The binder covers a surface of 3-hydroxyisobutyrate dehydrogenase that runs from an exposed β-strand near the N-terminus, across neighboring helices, to a set of loops.

Target sequence: MGAEGATLTFMVGGDENNVAEVKPVLEQMGAKIHHCGRVGNGQIAKICNNMVLGITMIGTAEALNIGVKLGLDPKLLTSIMNVSSARSWSSDTYNPVPGVMENVPASNGYKGGFSVPLIAKDLGLAENAGLSCGAPLLLGALAHQIFRTMMVNGYGDKDFSSVYQFLSGNK

Starting sequence of the 64-residue minibinder: MALREVTASRPVDPDHPHDVPKLEEILTEIFRRMGNGRPLLAALDSMDGRLTVTVQYLASEDDQ

Predicted structure:
């Protein structure tokens, strides 16, 4: 029903026999299956996705903050970014600047949404994954510390796009 | 719209880690909580004796 309309794809970790057991159930719901190999690989894919999400939100917020402080209209700047190489989900779907996009948390006091502690948790899991496999994290580690810093500065109940508010110094 | 995540899990027998009845319970709970939200990403794993599903979705205004 909802899954078919949205074309939901499940990233399923586990051995081949276990994936085969759940496949009919998911397919009856209209979902598609992407077998991600070993147990845990579905959760790893989600962690990797959210690491990039955290990094790109910070990058988008920093750039928009600079533009606004230099006198650019943030709607205009956003429209330019969204047709150029700066385009990301953070800029064109979930913009962090109040008033740029209607119906996102940034234009509703950063209420609801995906909280700062939740993105911080995923960034911590990404660091643990990097440590365990020997892959370095540079921007992911910095992003983790930025969101943790926000948590101790009163941003714990706000959507993670509130990194713009944090960087701009606005309350 | 707001980005949300919903996670549900159930303990499973290590010998039957992808317990279909428990998966159905998990999915029922997730879709009830997600409501009319638009799913973006879903993950299913059986780890540490638990079958877990996480769905990242965009919540409608009615869910706020």
């Amino acid at each position: 029903m909802g899954a078919e309309g949205a074309t939901l794809t499940f990233m399923v970790g586990g051995d081949e026999n276990n994936v085969a057991e759940v496949k009919p159930v998911l397919e009856q719901m209209g979902a598609k299956i992407h077998h991600c190999g070993r147990v845990g690989n579905g959760q790893i894919a989600k962690i990797c996705n959210n690491m990039v999400l955290g990094i790109t939100m910070i990058g988008t917020a920093e750039a928009l903050n600079i533009g606004v402080k230099l006198g650019l209209d943030p709607k205009l700047l956003t429209s330019i970014m969204n047709v150029s190489s700066a385009r990301s989900w953070s800029s064109d779907t979930y913009n962090p600047v109040p008033g740029v996009m209607e119906n996102v948390p940034a234009s509703n006091g950063y209420k609801g949404g995906f909280s700062v502690p939740l993105i911080a948790k995923d960034l911590g899991l990404a660091e643990n994954a990097g440590l365990s496999c020997g892959a370095p994290l540079l921007l992911g580690a910095l992003a983790h510390q930025i969101f943790r810093t926000m948590m101790v500065n009163g941003y714990g109940d706000k959507d993670f796009s509130s990194v713009y508010q944090f960087l701009s110094g606005n309350k | 719209m707001a980005l949300r995540e919903v996670t549900a899990s159930r303990p499973v027998d290590p010998d039957h880690p992808h317990d279909v009845p428990k998966l159905e319970e998990i999915l029922t709970e997730i879709f009830r909580r997600m409501g009319n939200g638009r799913p973006l990403l879903a993950a299913l794993d059986s780890m540490d004796g638990r079958l877990t599903v996480t769905v990242q979705y965009l919540a409608s205004e009615d869910d706020q």

All structures here are models, and every effect on binding is a computed estimate that no experiment has checked. Each variant is compared with the baseline, the best design up to that point. Mutations are always in the binder.

## Variant 1

What does Ala2Phe + Thr52Arg do, when Ala2 in the first strand rests on target Pro105 and Thr52 in the third grazes target Gln43?

Prediction: The pair is expected to enhance affinity and becomes the baseline. Phe2 spreads over target Asn103, Val104, Pro105, Asn108, Gly112 and Gly113, while Arg52 stays peripheral. The ring probably covers loop surface that a methyl cannot reach, though it is not tested alone.

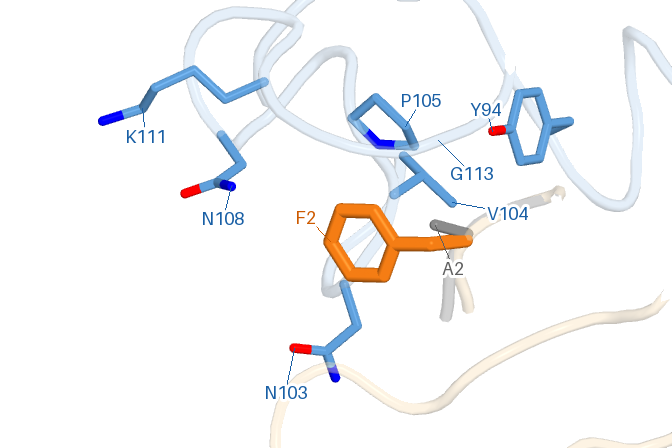
Ala2Phe near target Asn103, Pro105 and Gly113, with the old side chain gray, the new one orange and target residues blue. Only one of the repeated predictions is pictured each time, with dashes for its possible hydrogen bonds; the discussion ignores those that don't recur across predictions.

## Variant 2

Loop residue His18 now lies against target Glu21. How does His18Tyr fare?

Prediction: This single mutation is expected to enhance affinity and is kept. Tyr18 packs against target Asn18 and Val22 and hydrogen-bonds to the Gly13 backbone. Its longer reach likely lets it combine ring packing with a polar anchor.

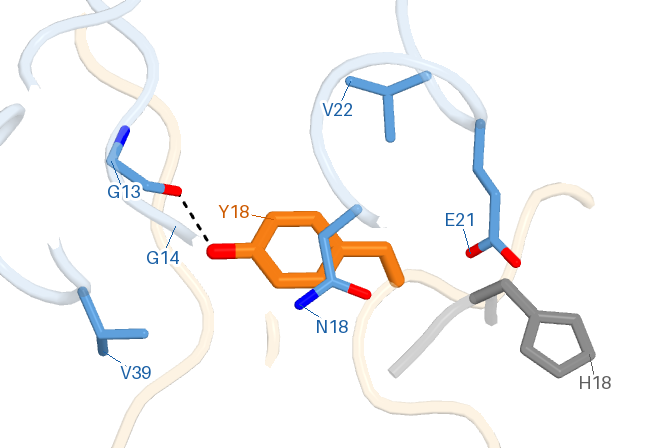
His18Tyr beside target Gly13, Asn18, Glu21 and Val22.

## Variant 3

In the binder's loops, Pro17 grazes target Asn18, Ser46 grazes target Val39, and Met47 covers target Val39 and Gly40. What follows from Pro17Tyr + Ser46Ala + Met47Pro?

Prediction: Enhanced affinity is expected, and all three mutations carry forward. Tyr17 packs on target Gly14, Asn18 and Val39 and hydrogen-bonds to Asp15 and, through its backbone, Asn18. Ala46 remains marginal, and Pro47 touches target Gly40. The tyrosine's network is a plausible source of the gain, but the credit cannot be separated.

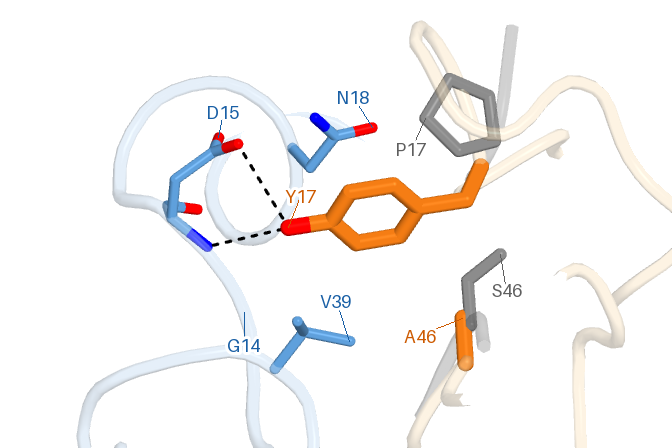
Pro17Tyr and Ser46Ala with target Gly14, Asp15, Asn18 and Val39.

## Variant 4

What about Tyr18Leu + Leu58Ser? Tyr18 now contacts target Val12, Gly13, Asn18, Val19 and Val22, and Leu58 in the third strand leans on target Trp89.

Prediction: The combination is expected to reduce affinity sharply, so the baseline stands. Leu18 touches only target Glu21 and Val22, without tyrosine's hydrogen bonds, and Ser58 has no lasting partner. Either loss could be responsible.

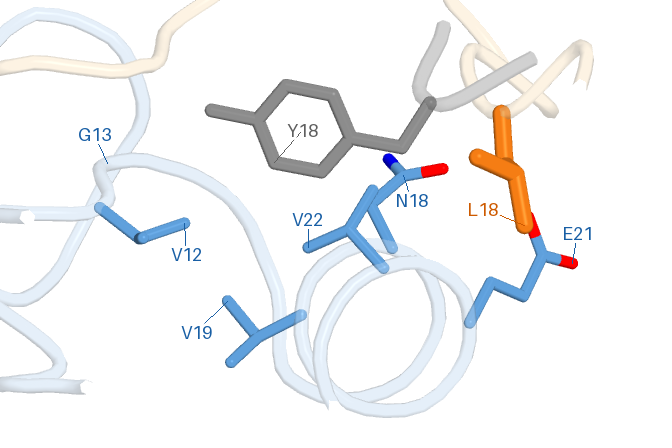
Tyr18Leu among target Val12, Gly13, Glu21 and Val22.

## Variant 5

Leu27, on the binder's helix, meets target Phe10. What is the effect of Leu27Phe?

Prediction: It is expected to reduce affinity and is dropped. Phe27 adds target Leu26 and Met29, but other contacts disappear, including binder Leu23 with target Val25 and binder Phe31 with target Leu8. The rigid ring may displace its neighbors.

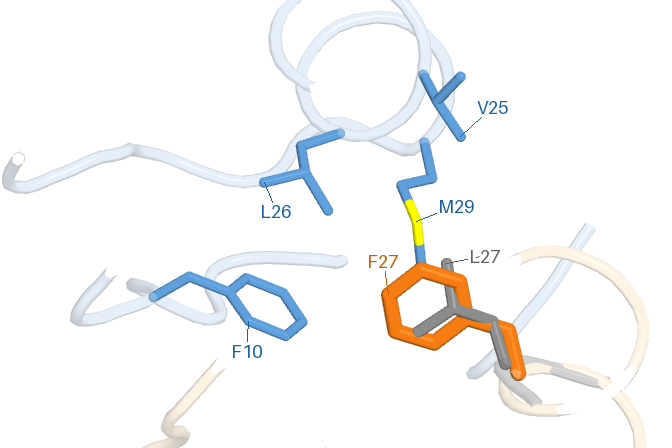
Leu27Phe facing target Phe10, Leu26 and Met29.

## Variant 6

How does Phe31Gln + Ala46Trp compare, given that helical Phe31 packs on target Gly2, Leu8 and Met29 while Ala46 only brushes target Val39?

Prediction: Greatly reduced affinity is expected, and neither mutation is kept. Gln31 holds no steady contact, while Trp46 reaches target Val12, Gly13 and Asn18, a patch already used by binder Tyr18. Lost hydrophobic packing and crowding are both plausible causes.

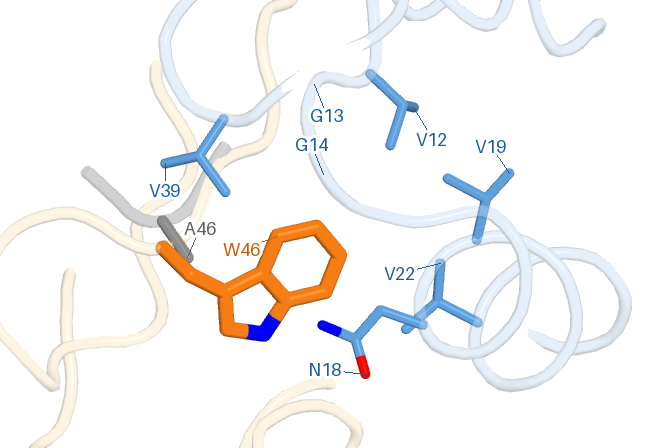
Ala46Trp near target Val12, Gly13, Asn18 and Val39.

## Variant 7

Thr54, in the third strand, sits at the fringe of target Gln43 and Lys46. What does Thr54Trp change?

Prediction: On its own, it is expected to reduce affinity steeply and is discarded. Trp54 packs against both target residues, so the contacts do not explain the drop. Perhaps a bulky ring shields these polar groups from water without pairing them.

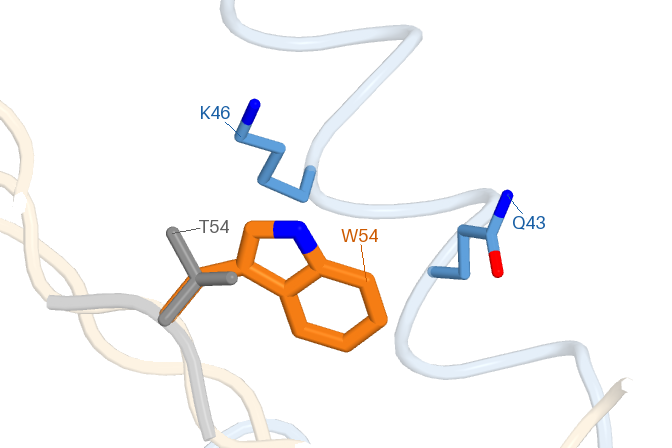
Thr54Trp next to target Gln43 and Lys46.

## Variant 8

What happens with Met1Lys + Tyr18Phe? Terminal Met1 shares a backbone hydrogen bond with target Asn103, and Tyr18 bonds to the target's Gly13 backbone amid its packing contacts.

Prediction: This variant is expected to reduce affinity substantially and is set aside. Lys1 keeps its bond and adds target Thr93 and Val104. Phe18 retains only packing on target Asn18 and Val22, suggesting that the hydroxyl helps seat the ring, although Lys1 may contribute to the loss.

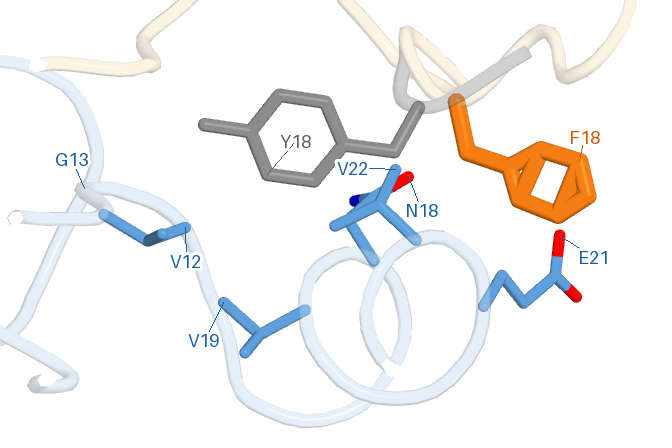
Tyr18Phe with target Val12, Gly13, Asn18 and Val22.

## Variant 9

With Ala46 just reaching target Val39 and Leu58 resting on target Trp89, how does Ala46Val + Leu58Arg perform?

Prediction: The baseline stays, as much reduced affinity is expected. Val46 packs on target Val39, but Arg58 finds no stable partner. As with serine, a polar residue at 58 gives up the tryptophan contact, which may matter, though neither replacement is tested alone.

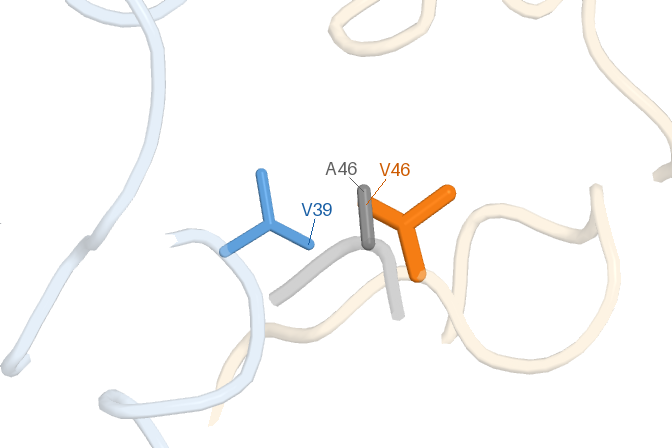
Ala46Val beside target Val39.

## Variant 10

Glu5, in the first strand, forms a salt bridge with target Lys46, hydrogen-bonds to Asn50 and packs on Phe114, near the like-charged Asp122. Phe31 covers target Leu8 and Met29, and Ala43 in the second strand skims target Met11, Gly42, Gln43 and Lys46. What comes of Glu5Tyr + Phe31Leu + Ala43Arg?

Prediction: The trio is expected to reduce affinity severely and is rejected. No reliable binding arrangement emerges. Removing an acid and adding a base near target Lys46 may be unfavorable.

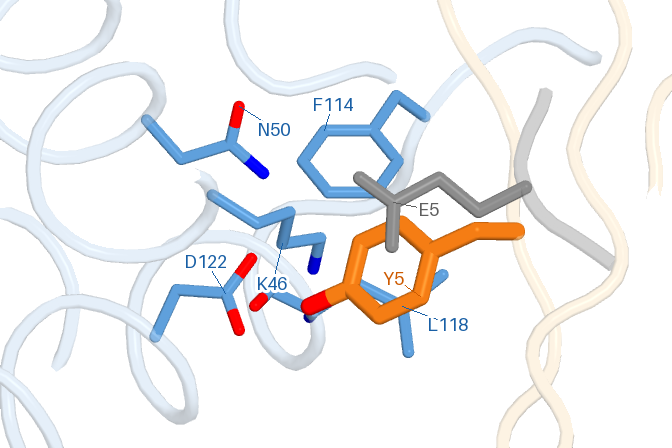
Glu5Tyr, overlaid on the baseline pose, near target Lys46, Asn50, Phe114 and Asp122.

## Variant 11

Leu44, in the second strand, makes backbone hydrogen bonds with target Met11 and Gly13 and packs on Val12 and Val22, while Ala46 grazes target Val39. Where does Leu44Arg + Ala46Met lead?

Prediction: Heavily reduced affinity is expected, leaving the baseline in place. The model cannot position this binder with confidence. A charge among valines could disrupt the strand pairing, and methionine might crowd the adjoining loop.

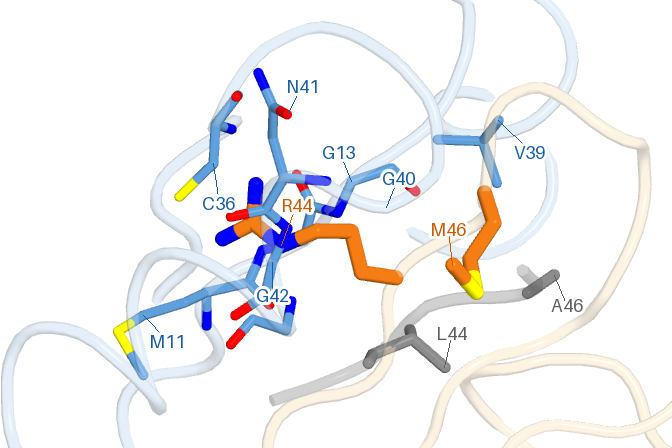
Leu44Arg and Ala46Met, superposed on the baseline pose, with target Met11, Val12, Gly13 and Val39.

## Variant 12

Helical Glu24 barely reaches target Val25, and Arg52 barely reaches target Gln43. What results from Glu24Met + Arg52Thr?

Prediction: Together they are expected to enhance affinity, giving a new baseline with the original Thr52 restored. Both positions remain peripheral. Binder Leu27 gains target Met29 while binder Leu23 loses target Val25, an exchange that offers no clear explanation.

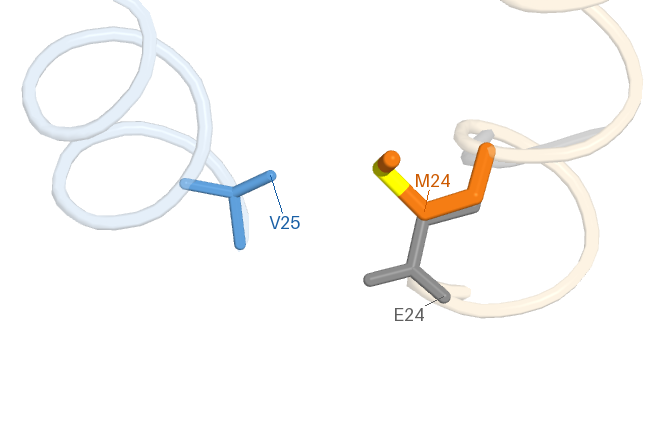
Glu24Met near target Val25.

## Variant 13

How does Tyr18Asp + Ala42Leu turn out? Tyr18 sits between target Gly13 and Val22, while Ala42 in the second strand packs on target Leu8 and Phe10 and pairs with the backbone of Thr9 and Met11.

Prediction: The pair is expected to reduce affinity markedly and is not adopted. Asp18 loses tyrosine's hydrogen bonds and approaches target Glu21, which likely repels it. Leu42 trades target Leu8 for Met29 and loses the Thr9 bond, perhaps because its bulk loosens the strand.

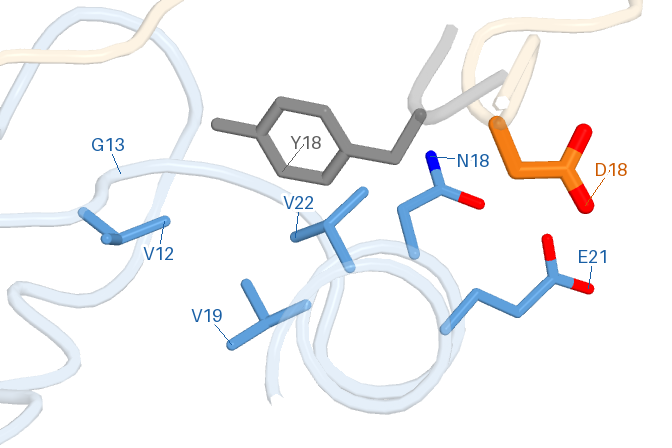
Tyr18Asp among target Gly13, Asn18, Glu21 and Val22.

## Variant 14

Arg4, in the first strand, brushes target Gly113. Asp45, in the second, accepts hydrogen bonds from the backbone of target Gly40, Asn41, Gly42 and Gln43. What does Arg4Tyr + Asp45Leu bring?

Prediction: Drastically reduced affinity is expected, and the baseline is retained. The modeled placement is too uncertain to assign contacts. Leucine cannot satisfy the backbone NH groups that cradle the carboxylate, a likely cause, though Tyr4 is not excluded.

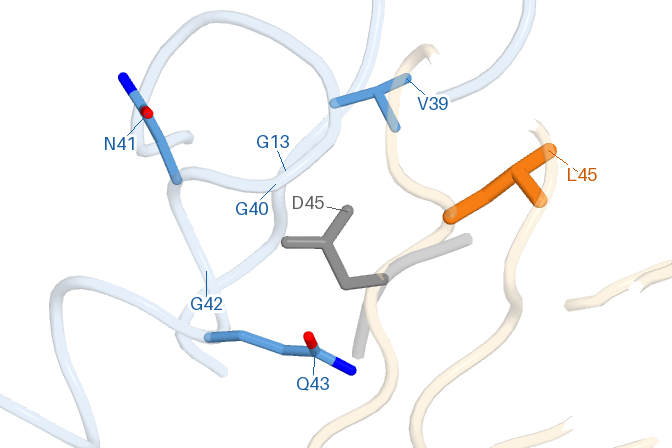
Asp45Leu, laid onto the baseline pose, beside target Gly40, Asn41, Gly42 and Gln43.

## Variant 15

And Ala42Lys + Asp45Asn, with Ala42 paired to the target's strand and Asp45 bonded to target Gly40 through Gln43?

Prediction: This pair is expected to reduce affinity strongly and goes no further. Lys42 loses the bond to target Thr9, and Asn45 bonds only to target Gly42 and Gln43. Binder Leu44 also loses its bond to target Gly13. A neutral amide probably suits this cluster of donors less well than a carboxylate, but lysine may share the blame.

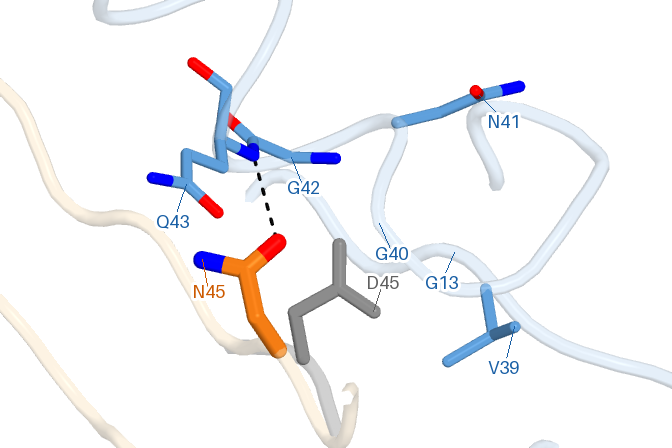
Asp45Asn with target Gly40, Asn41, Gly42 and Gln43.

## Variant 16

Leu3, in the first strand, nestles among target Trp89, Tyr94, Phe114 and Phe160, while Glu5 engages target Lys46 and Asn50. What is the result of Leu3Ile + Glu5Thr?

Prediction: Far lower affinity is expected, so neither mutation stays. Ile3 loses target Phe160 and the backbone bond to Phe114, and Thr5 forms neither of glutamate's polar links. Both side chains branch close to the backbone and probably lack the necessary reach.

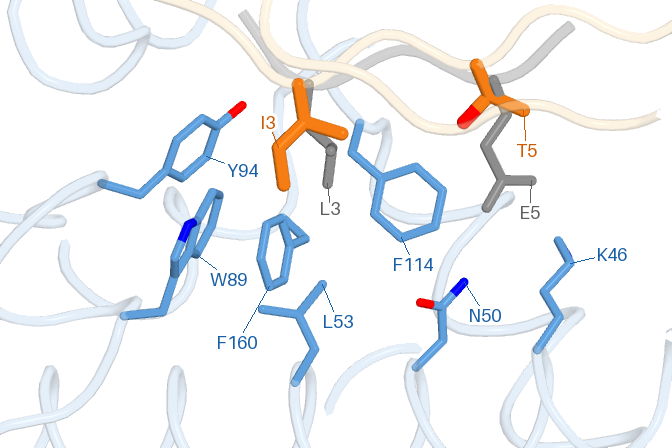
Leu3Ile and Glu5Thr near target Lys46, Asn50, Trp89, Phe114 and Phe160.

## Variant 17

What does Phe2Lys + Ala43Glu do, when Phe2 covers target loop residues from Asn103 to Gly113 and Ala43 skims target Gly42, Gln43 and Lys46?

Prediction: It is expected to reduce affinity, and the baseline holds. Lys2 keeps only target Gly113. Glu43 packs on target Gly42, Gln43 and Lys46 without forming a salt bridge, and apparently does not make up for the missing ring.

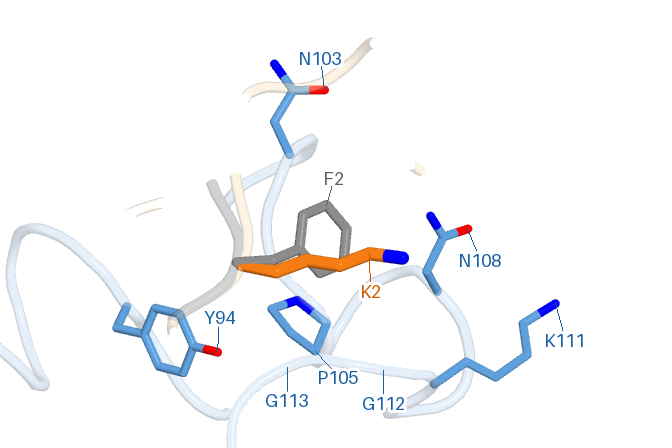
Phe2Lys beside target Asn103, Pro105, Asn108 and Gly113.

## The resulting design

The best design is variant 12, carrying Ala2Phe + Pro17Tyr + His18Tyr + Glu24Met + Ser46Ala + Met47Pro. Its interface is modeled with confidence, and the mutations together are expected to enhance affinity greatly over the start.

Final sequence: MFLREVTASRPVDPDHYYDVPKLMEILTEIFRRMGNGRPLLAALDAPDGRLTVTVQYLASEDDQ

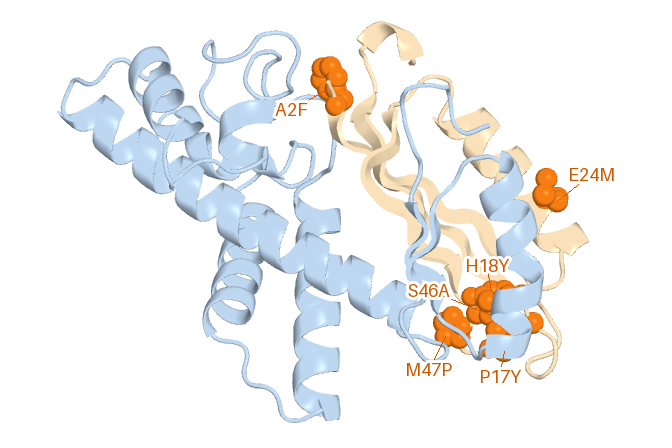
The whole final complex, with the target pale blue, the binder pale orange and side chains that differ from the start as orange spheres.

## What this target wants

The predictions favor a binder strand paired with target Thr9, Met11 and Gly13, carrying a small Ala42, a hydrophobic Leu44 and an Asp45 that gathers backbone hydrogen bonds from target Gly40 through Gln43. Nearby, they favor tyrosines at binder positions 17 and 18, which both pack and hydrogen-bond. On the helix, Leu27 and Phe31 cover the target's greasy Leu8, Phe10 and Met29 patch.

At the other end, the models prefer an aromatic ring at binder position 2, Leu3 in the target's aromatic pocket, Glu5 opposite target Lys46 and Asn50, and Leu58 against target Trp89.

They disfavor phenylalanine at binder position 27 and tryptophan at 54, even though both add contacts. Less certainly, because these mutations come in combinations, they argue against enlarging binder positions 42 and 46, putting polar groups at the hydrophobic sites, removing the acids at 5 and 45, or placing an acid at 18 beside target Glu21.